User: The target is an HK97-gp10 family putative phage morphogenesis protein from Anaerotignum faecicola, possibly just one domain of it.

Target sequence: MAKLTFTGLDGYIAQLEKLRQSADGITKKALYEGAGVTADEIRSAVEALPTDNDRSAGHYLKGITDEQKAALAKGLGVAPFQSEGDRIDTLVGFTGYSDIQTPKYPQGQPLALIARIAESGTSFSQKTPFVRKALKTAKPKAEAEMKKVFETEIKRTMKG

Starting nanobody: QVQLVESGGGLVQAGGSLRLSCAASGIRFALVDMAWYRQDPGKQRALVARISNFGNTIYDDSVKGRFTISRDNAKNTVHLQMNSLKPEDTAVYYCNAYVPFLDENYWGQGTQVTVSS

Folding the sequences together gives this model.
């Protein structure tokens, strides 16, 4: 799980309150769209993950398997946002189990485990910090999308 | 515009299988909980299965072990695999999307499932 933090929205919220708008509803809509943009970036990062299906002895792994990558693509989620002052936080990540059964994981490998192997690597595998990099890319895009929502809703109120 | 489009319903003999599908558009699918509900004539819609945006599942006791809900967030679809069907599974099945961020529910038009003896 990774934490995604947004700041700087309090000015828009105050502006909506001055216009006697429902700031809570518009804020939720903005956060929903920003989280969606963030989820899109992480899904793209999953699609770009290197893979390596070679499990022969002594082989240093350049990535997770194609099966593991497909399982991550299905399992990405974003938790509800929480506000603290001028901060708005969420968690993004992978929960649950894949269908990939192994002797250690007869019900399927946990998605969080697969994501950690890709992100941090192991003594037998290369790391690819895809979540960390995707969040860096996503943050300005998500902030721009949220600002668009606020600005659109403020303009709609001024016209109506 | 949010749209949920169900498919895969129909007539099947008892003991058979069906796979219901629901395609969603106009929503941020990775942020919504998806569910299948059923409606019997004259009754309220009842939960059959739910899958959270993180993939956690809840099933009605009457379908555990027979039905499996799954989602594909890359394709914006949710599925209900219905195995070992019984005549009492006959109902209209509805796809539901709950958007926790907005506290809003969206519904499909429903698909008929009929299980003959």
């Amino acid at each position: 799980m990774a934490k995604l933090t947004f700041t700087g929205l309090d000015g828009y919220i105050a502006q909506l309150e001055k216009l006697r708008q429902s700031a809570d509803g518009i804020t939720k809509k903005a956060l929903y769209e920003g989280a969606g943009v963030t989820a899109d970036e992480i899904r793209s990062a999953v699609e770009a993950l290197p893979t390596d299906n070679d499990r022969s002895a002594g082989h240093y792994l350049k990535g997770i398997t194609d099966e593991q990558k497909a399982a991550l693509a299905k399992g990405l989620g974003v938790a509800p946002f929480q506000s603290e002052g001028d901060r708005i936080d969420t968690l993004v990540g992978f929960t649950g189990y894949s269908d990939i059964q192994t002797p250690k994981y007869p019900q399927g490998q946990p998605l969080a485990l697969i994501a950690r192997i890709a992100e941090s690597g192991t003594s037998f595998s290369q790391k690819t910090p895809f979540v960390r990099k995707a969040l860096k890319t996503a943050k300005p895009k998500a902030e721009a999308e949220m600002k668009k929502v606020f600005e659109t809703e403020i303009k709609r109120t001024m016209k109506g | 515009q949010v749209q949920l489009v169900e498919s895969g319903g129909g007539l099947v003999q008892a003991g058979g299988s069906l796979r219901l599908s629901c395609a969603a558009s106009g929503i941020r699918f990775a942020l919504v909980d998806m569910a299948w509900y059923r409606q019997d004539p004259g009754k309220q819609r009842a939960l059959v299965a739910r899958i959270s945006n993180f993939g956690n599942t809840i099933y009605d006791d009457s379908v555990k072990g027979r039905f499996t809900i799954s989602r594909d967030n890359a394709k914006n679809t949710v599925h209900l695999q219905m195995n070992s069907l019984k005549p009492e599974d006959t109902a209209v099945y509805y796809c539901n999307a709950y958007v926790p961020f907005l506290d809003e529910n969206y519904w499909g038009q429903g698909t008929q499932v009929t299980v003959s003896s």

Where does the nanobody sit?

Reply: It lies against a helical stretch of the target around Y32 and a neighbouring loop, L76 to F81. Numbering runs sequentially along each chain, with no antibody scheme. All structures and outcomes here are predicted by a model, not measured, and real binding may differ.

User: The first round is R28H/V99I, in CDR1 and CDR3. What happens?

Reply: The pair is predicted to bind better and becomes the current lead. Binder R28 forms salt bridges with the target's E33 and D40. The shorter H28 gives these up, but touches and hydrogen-bonds to E33 and keeps the backbone hydrogen bond to target Y32. I99, like valine, rests on Y32. Neither edit can be credited alone.

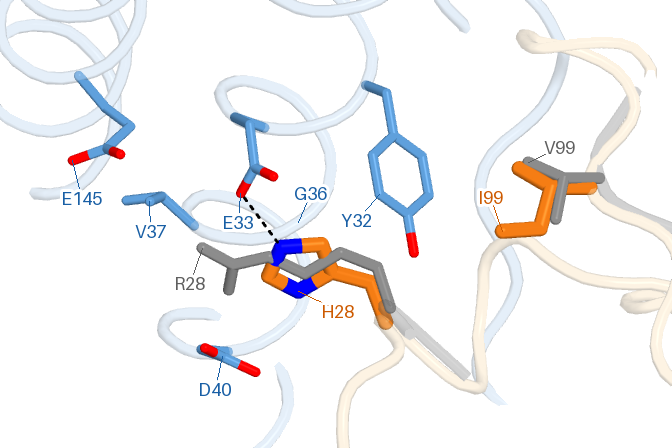
R28H/V99I near target Y32, E33 and D40, with old side chains gray, new ones orange and target residues blue. Each close-up shows one of several predicted models, with close polar atoms joined by dashes; the text goes by what most predictions agree on, which may be fewer bonds.

User: What about H28A/F54Y/I99E, one edit in each CDR?

Reply: Predicted binding is far worse, with no reliable placement on the target. Alanine cannot make H28's hydrogen bond to E33, glutamate puts a charge beside target Y32, and tyrosine adds a hydroxyl where F54 meets target M1, G77 to A79 and T95. Any of these could be responsible.

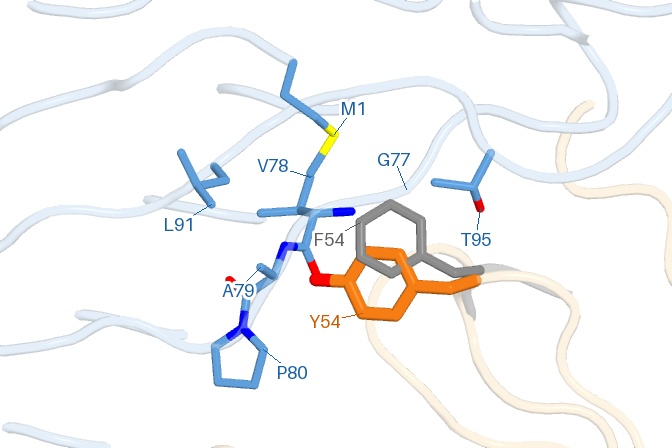
F54Y, laid onto the earlier design's pose, near target M1, V78 and T95.

User: And L31Y alone, in CDR1?

Reply: It is predicted to bind far worse. Binder L31 nestles among the target's Y32, A35, G36 and V78, between helix and loop. With tyrosine the model finds no dependable arrangement, perhaps because the larger ring cannot be accommodated with the neighbouring binder residues as they are.

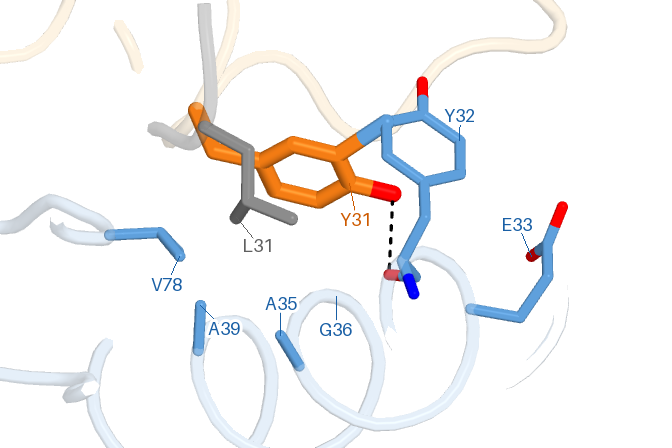
L31Y beside target Y32, A35, G36 and V78.

User: How does H28R/F54Q fare?

Reply: Predicted binding is about the same, so the current lead stays. R28 regains its salt bridges to target E33 and D40, while Q54 keeps only target T95 from phenylalanine's broad set of contacts. Either the effects offset each other, or the ring at 54 contributes less than its contacts suggest.

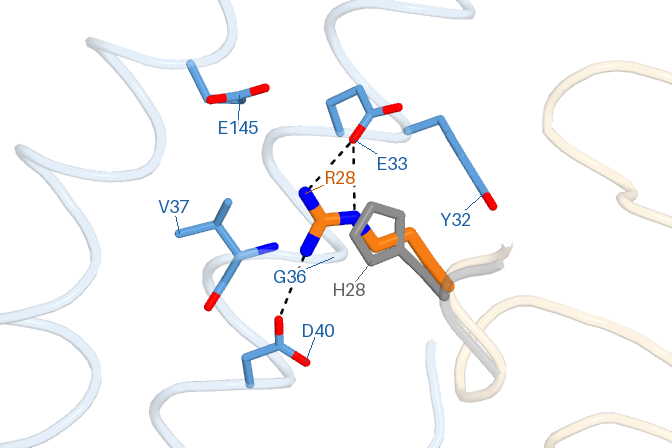
H28R near target Y32, E33 and D40.

User: What does L31V/N53I/L102W do?

Reply: This variant is predicted to bind far worse, and its position is uncertain. Valine shortens the side chain between helix and loop. Isoleucine in CDR2 cannot make N53's hydrogen bond to the backbone of target V78. Tryptophan in CDR3 adds bulk where L102 meets target K28, K29 and Y32. Their effects cannot be separated.

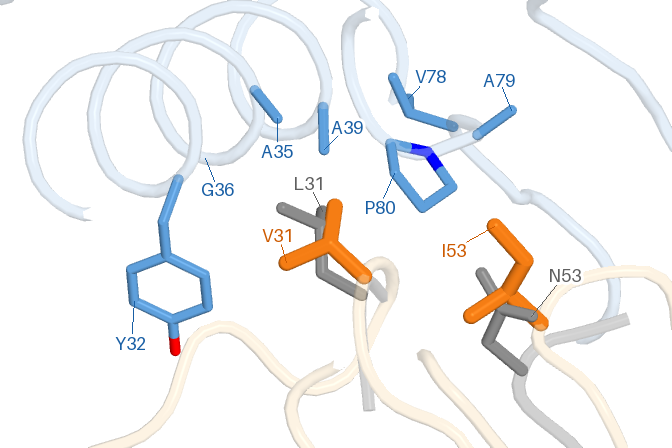
L31V/N53I near target A35, V78 and P80.

User: And H28Y/A30P/I99P?

Reply: The prediction is far worse binding, without a credible complex. Tyrosine replaces the histidine bonded to target E33. Prolines replace A30 in CDR1, which only grazes target A39 and L76 to V78, and I99 beside target Y32. Proline restricts the backbone, so the two loops may be distorted.

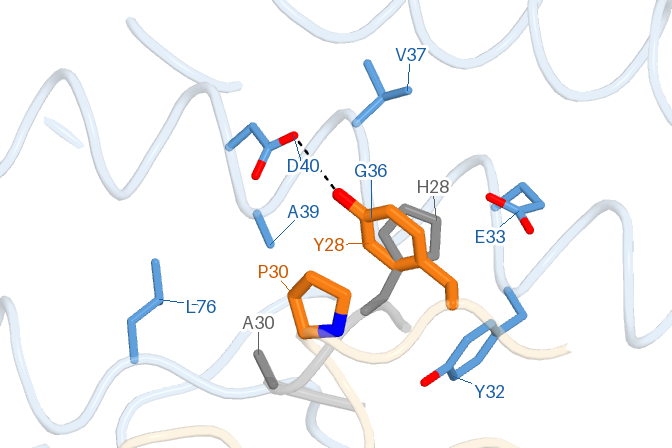
H28Y/A30P near target E33, A39 and L76.

User: What comes of L31W/F54L?

Reply: It is predicted to bind far worse, with no settled orientation. Tryptophan may be too bulky for the space beside target A35 and V78. Losing the ring at 54 seems a less likely cause, since the glutamine variant holds up, though neither edit is isolated here.

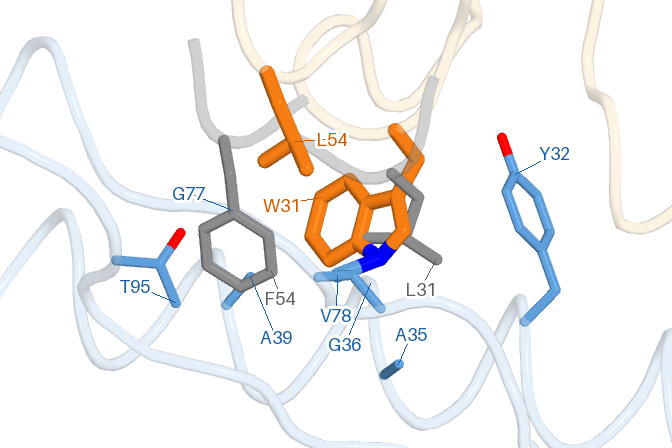
L31W/F54L near target A35, V78 and T95.

User: Next is A30F/L31Y/N53L. What is the outcome?

Reply: Together they are predicted to bind better, and they become the current lead. F30 reaches the target's A39, R43, L76 and V78, covering surface that alanine hardly meets. Y31 keeps leucine's contacts, adds target F81 and hydrogen-bonds to T90 on a strand. L53 gives up the hydrogen bond to V78 and only brushes it. Binder F54 shifts from target G77 and T95 toward P80, and binder F101 gains target K28 and I88.

Since L31Y alone fares so poorly, tyrosine evidently depends on its neighbours. F30, L53 or both may reseat the binder so that the ring fits.

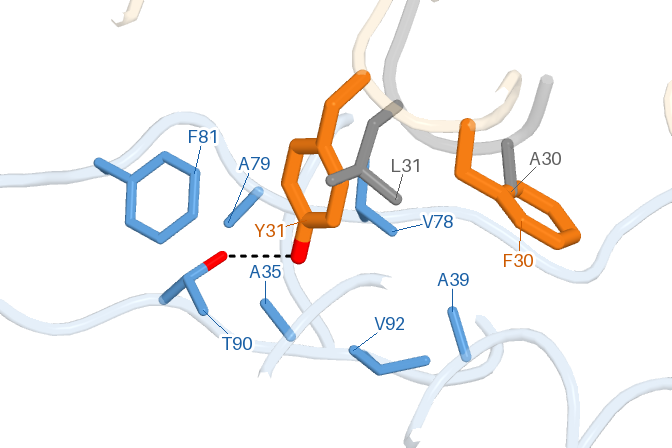
L31Y/A30F among target A39, V78, F81 and T90.

User: What about H28R/F30I/Y31L?

Reply: Far worse binding is predicted, and the model cannot place the binder with confidence. Both CDR1 rings go, along with the hydroxyl that bonds to target T90. R28 and L31 both occur in earlier well-placed designs, so isoleucine at 30, or this combination with L53, is the likelier problem.

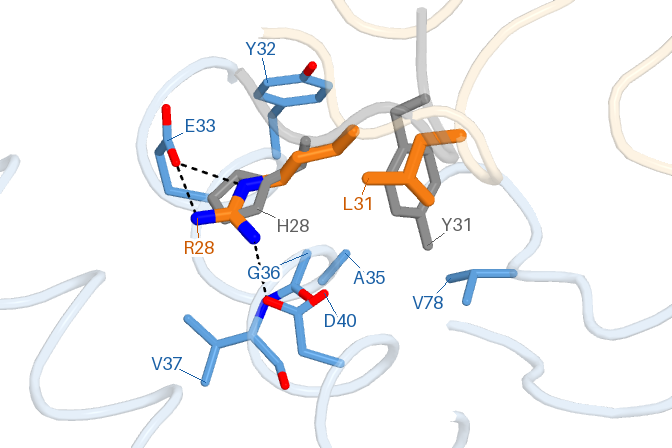
Y31L/H28R near target E33, A35, D40 and V78.

User: And F54S alone?

Reply: It is predicted to bind better and is carried forward. In the preceding lead, F54 rests only on target P80. Serine just skims V78 and P80, while binder L53 settles against P80 and binder H28 gains target V37. Removing a ring with little left to do may let its neighbours sit closer.

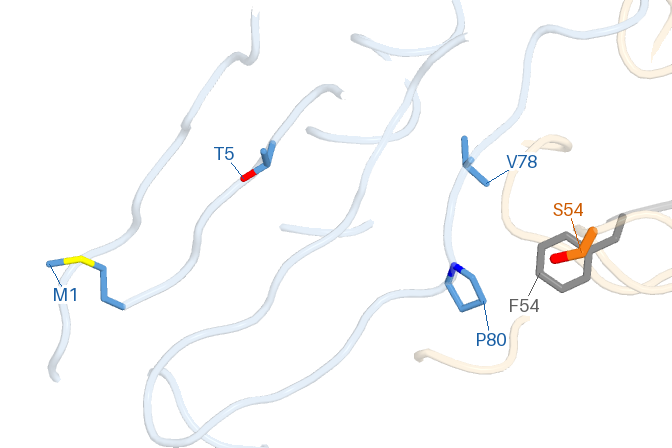
F54S near target V78 and P80.

User: How does Y31R/L53K/F101V turn out?

Reply: The variant is predicted to bind far worse and has no trustworthy placement. Arginine brings a charge into Y31's largely nonpolar pocket, and lysine brings another beside target P80. Valine shrinks F101, which in CDR3 spans the target's K28, L31, F81 and I88. All three plausibly disrupt hydrophobic packing.

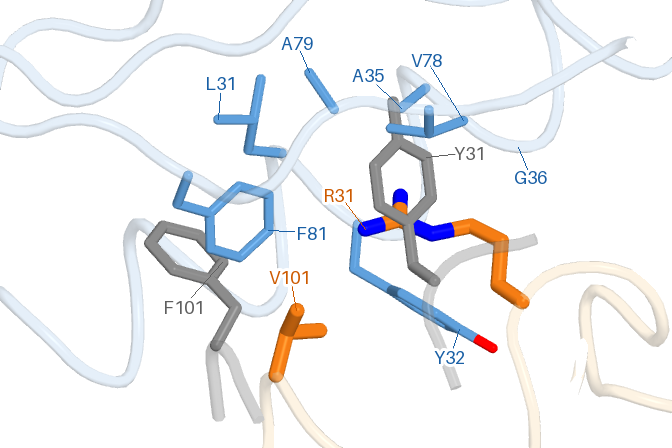
Y31R/F101V near target L31, Y32, V78 and F81.

User: What happens with F30L/S54M/L102N?

Reply: Predicted binding is far worse, with the complex left unresolved. Leucine offers less surface than F30 to target A39, R43 and the loop. Methionine restores bulk near target P80, and asparagine puts a polar group where L102 lies against target K28, K29 and Y32. No single cause stands out.

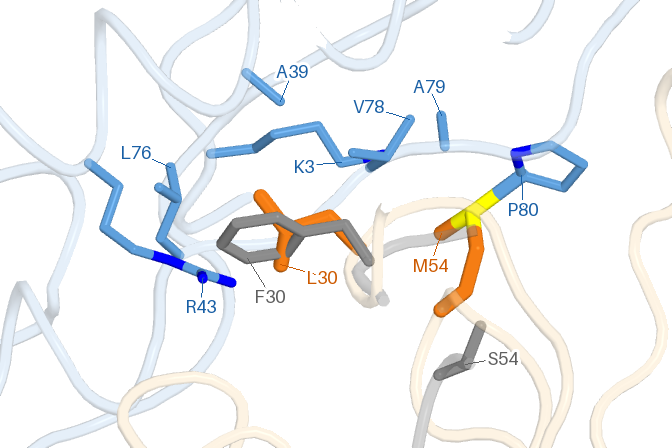
F30L/S54M near target A39, R43, V78 and P80.

User: And H28R/F30I/L102F?

Reply: This is predicted to bind far worse, with no convincing fit. Arginine replaces the histidine at target E33, and phenylalanine enlarges the contact at K28, K29 and Y32. Isoleucine, branched close to the backbone, probably cannot reach across to target R43 as F30 does, though the other edits may contribute.

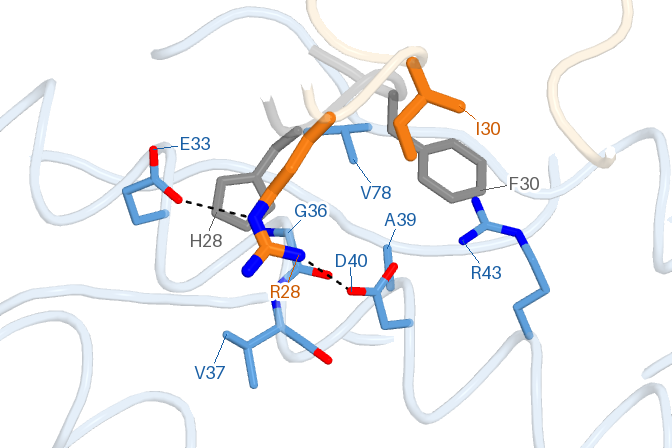
H28R/F30I near target E33, A39, R43 and V78.

User: What about L53V/S54V in CDR2?

Reply: Predicted binding is essentially unchanged, and the current lead stays. V53 touches target P80 as leucine does, and V54 meets P80 more fully than serine. This edge of the interface appears to tolerate small nonpolar side chains without gaining from them.

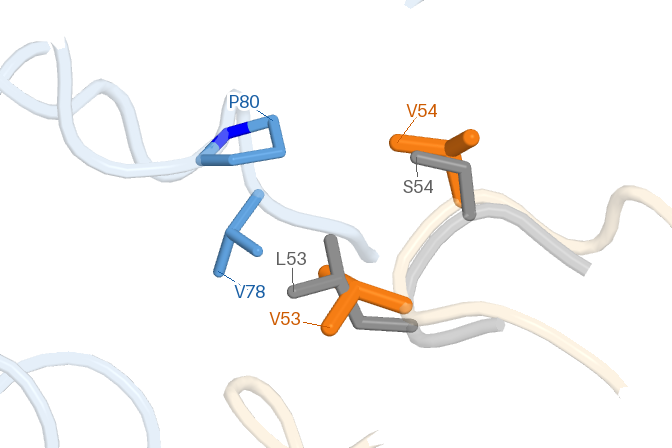
L53V/S54V beside target V78 and P80.

User: What does F30V do by itself?

Reply: It is predicted to bind far worse. Valine keeps only target V78, losing A39, R43, L76 and G77, and the backbone hydrogen bond from binder framework residue N73 to target R43 also goes. This single edit suggests that the current lead relies on a large side chain here to bridge helix and loop.

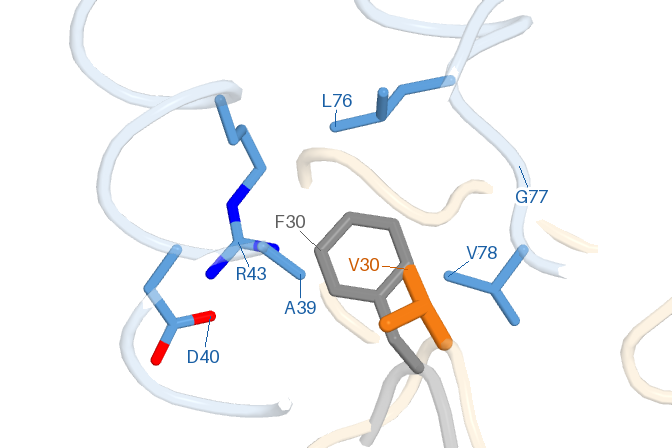
F30V near target A39, R43, L76 and V78.

User: And V32A/G55S/N56S, in CDR1 and CDR2?

Reply: The combination is predicted to bind better and becomes the current lead. None of these binder positions touches the target steadily before or after, so contacts do not explain the gain. An effect on loop shape is possible.

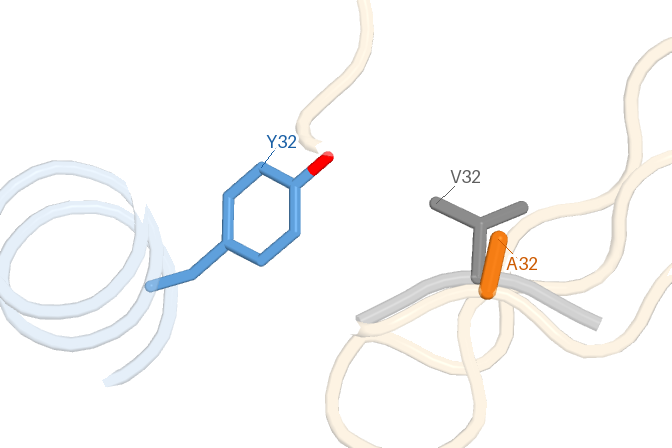
Binder edit V32A, with target Y32 drawn.

User: Which design is best overall?

Reply: That last one, which is predicted to bind far better than the start and has a confidently modelled interface. It carries R28H/A30F/L31Y/V32A/N53L/F54S/G55S/N56S/V99I.

Final sequence: QVQLVESGGGLVQAGGSLRLSCAASGIHFFYADMAWYRQDPGKQRALVARISLSSSTIYDDSVKGRFTISRDNAKNTVHLQMNSLKPEDTAVYYCNAYIPFLDENYWGQGTQVTVSS

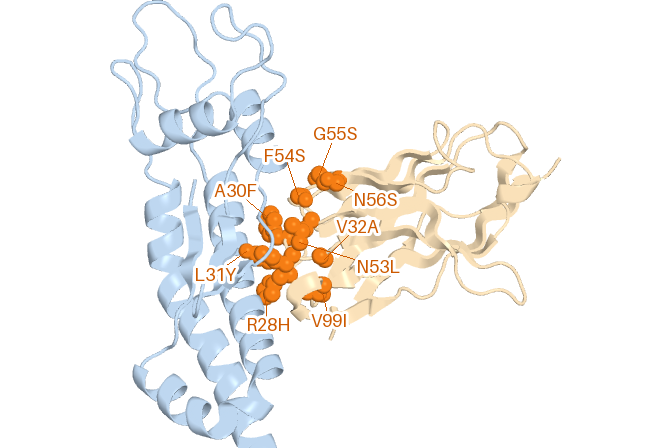
The whole final complex, with the target pale blue, the binder pale orange and side chains that differ from the start as orange spheres.

User: So what does this target want from a binder?

Reply: The predictions favor two neighbouring aromatic rings in CDR1. F30 bridges the target's A39 and R43 to its L76 to V78 loop, and has the clearest support from a single edit. Y31 fills the pocket by target A35, V78 and F81 and hydrogen-bonds to T90, but is favored only in designs that also change positions 30 and 53. Position 28 suits a hydrogen-bond donor facing target E33: histidine is retained, and arginine is tolerated in the earlier setting.

In CDR3, the favored designs keep hydrophobic side chains, with I99 and L102 against target Y32 and F101 reaching F81 and I88. In CDR2, leucine or valine at 53 and a small residue at 54 suit target P80. Framework residues N73 and N76 add hydrogen bonds to target R43.

The predictions argue against shrinking F30, adding Y31 alone, or keeping phenylalanine at 54 once the CDR1 rings are in place. Loop prolines, charges at 31, 53 or 99, and replacements for F101 or L102 also look unfavorable, though they appear only alongside other edits.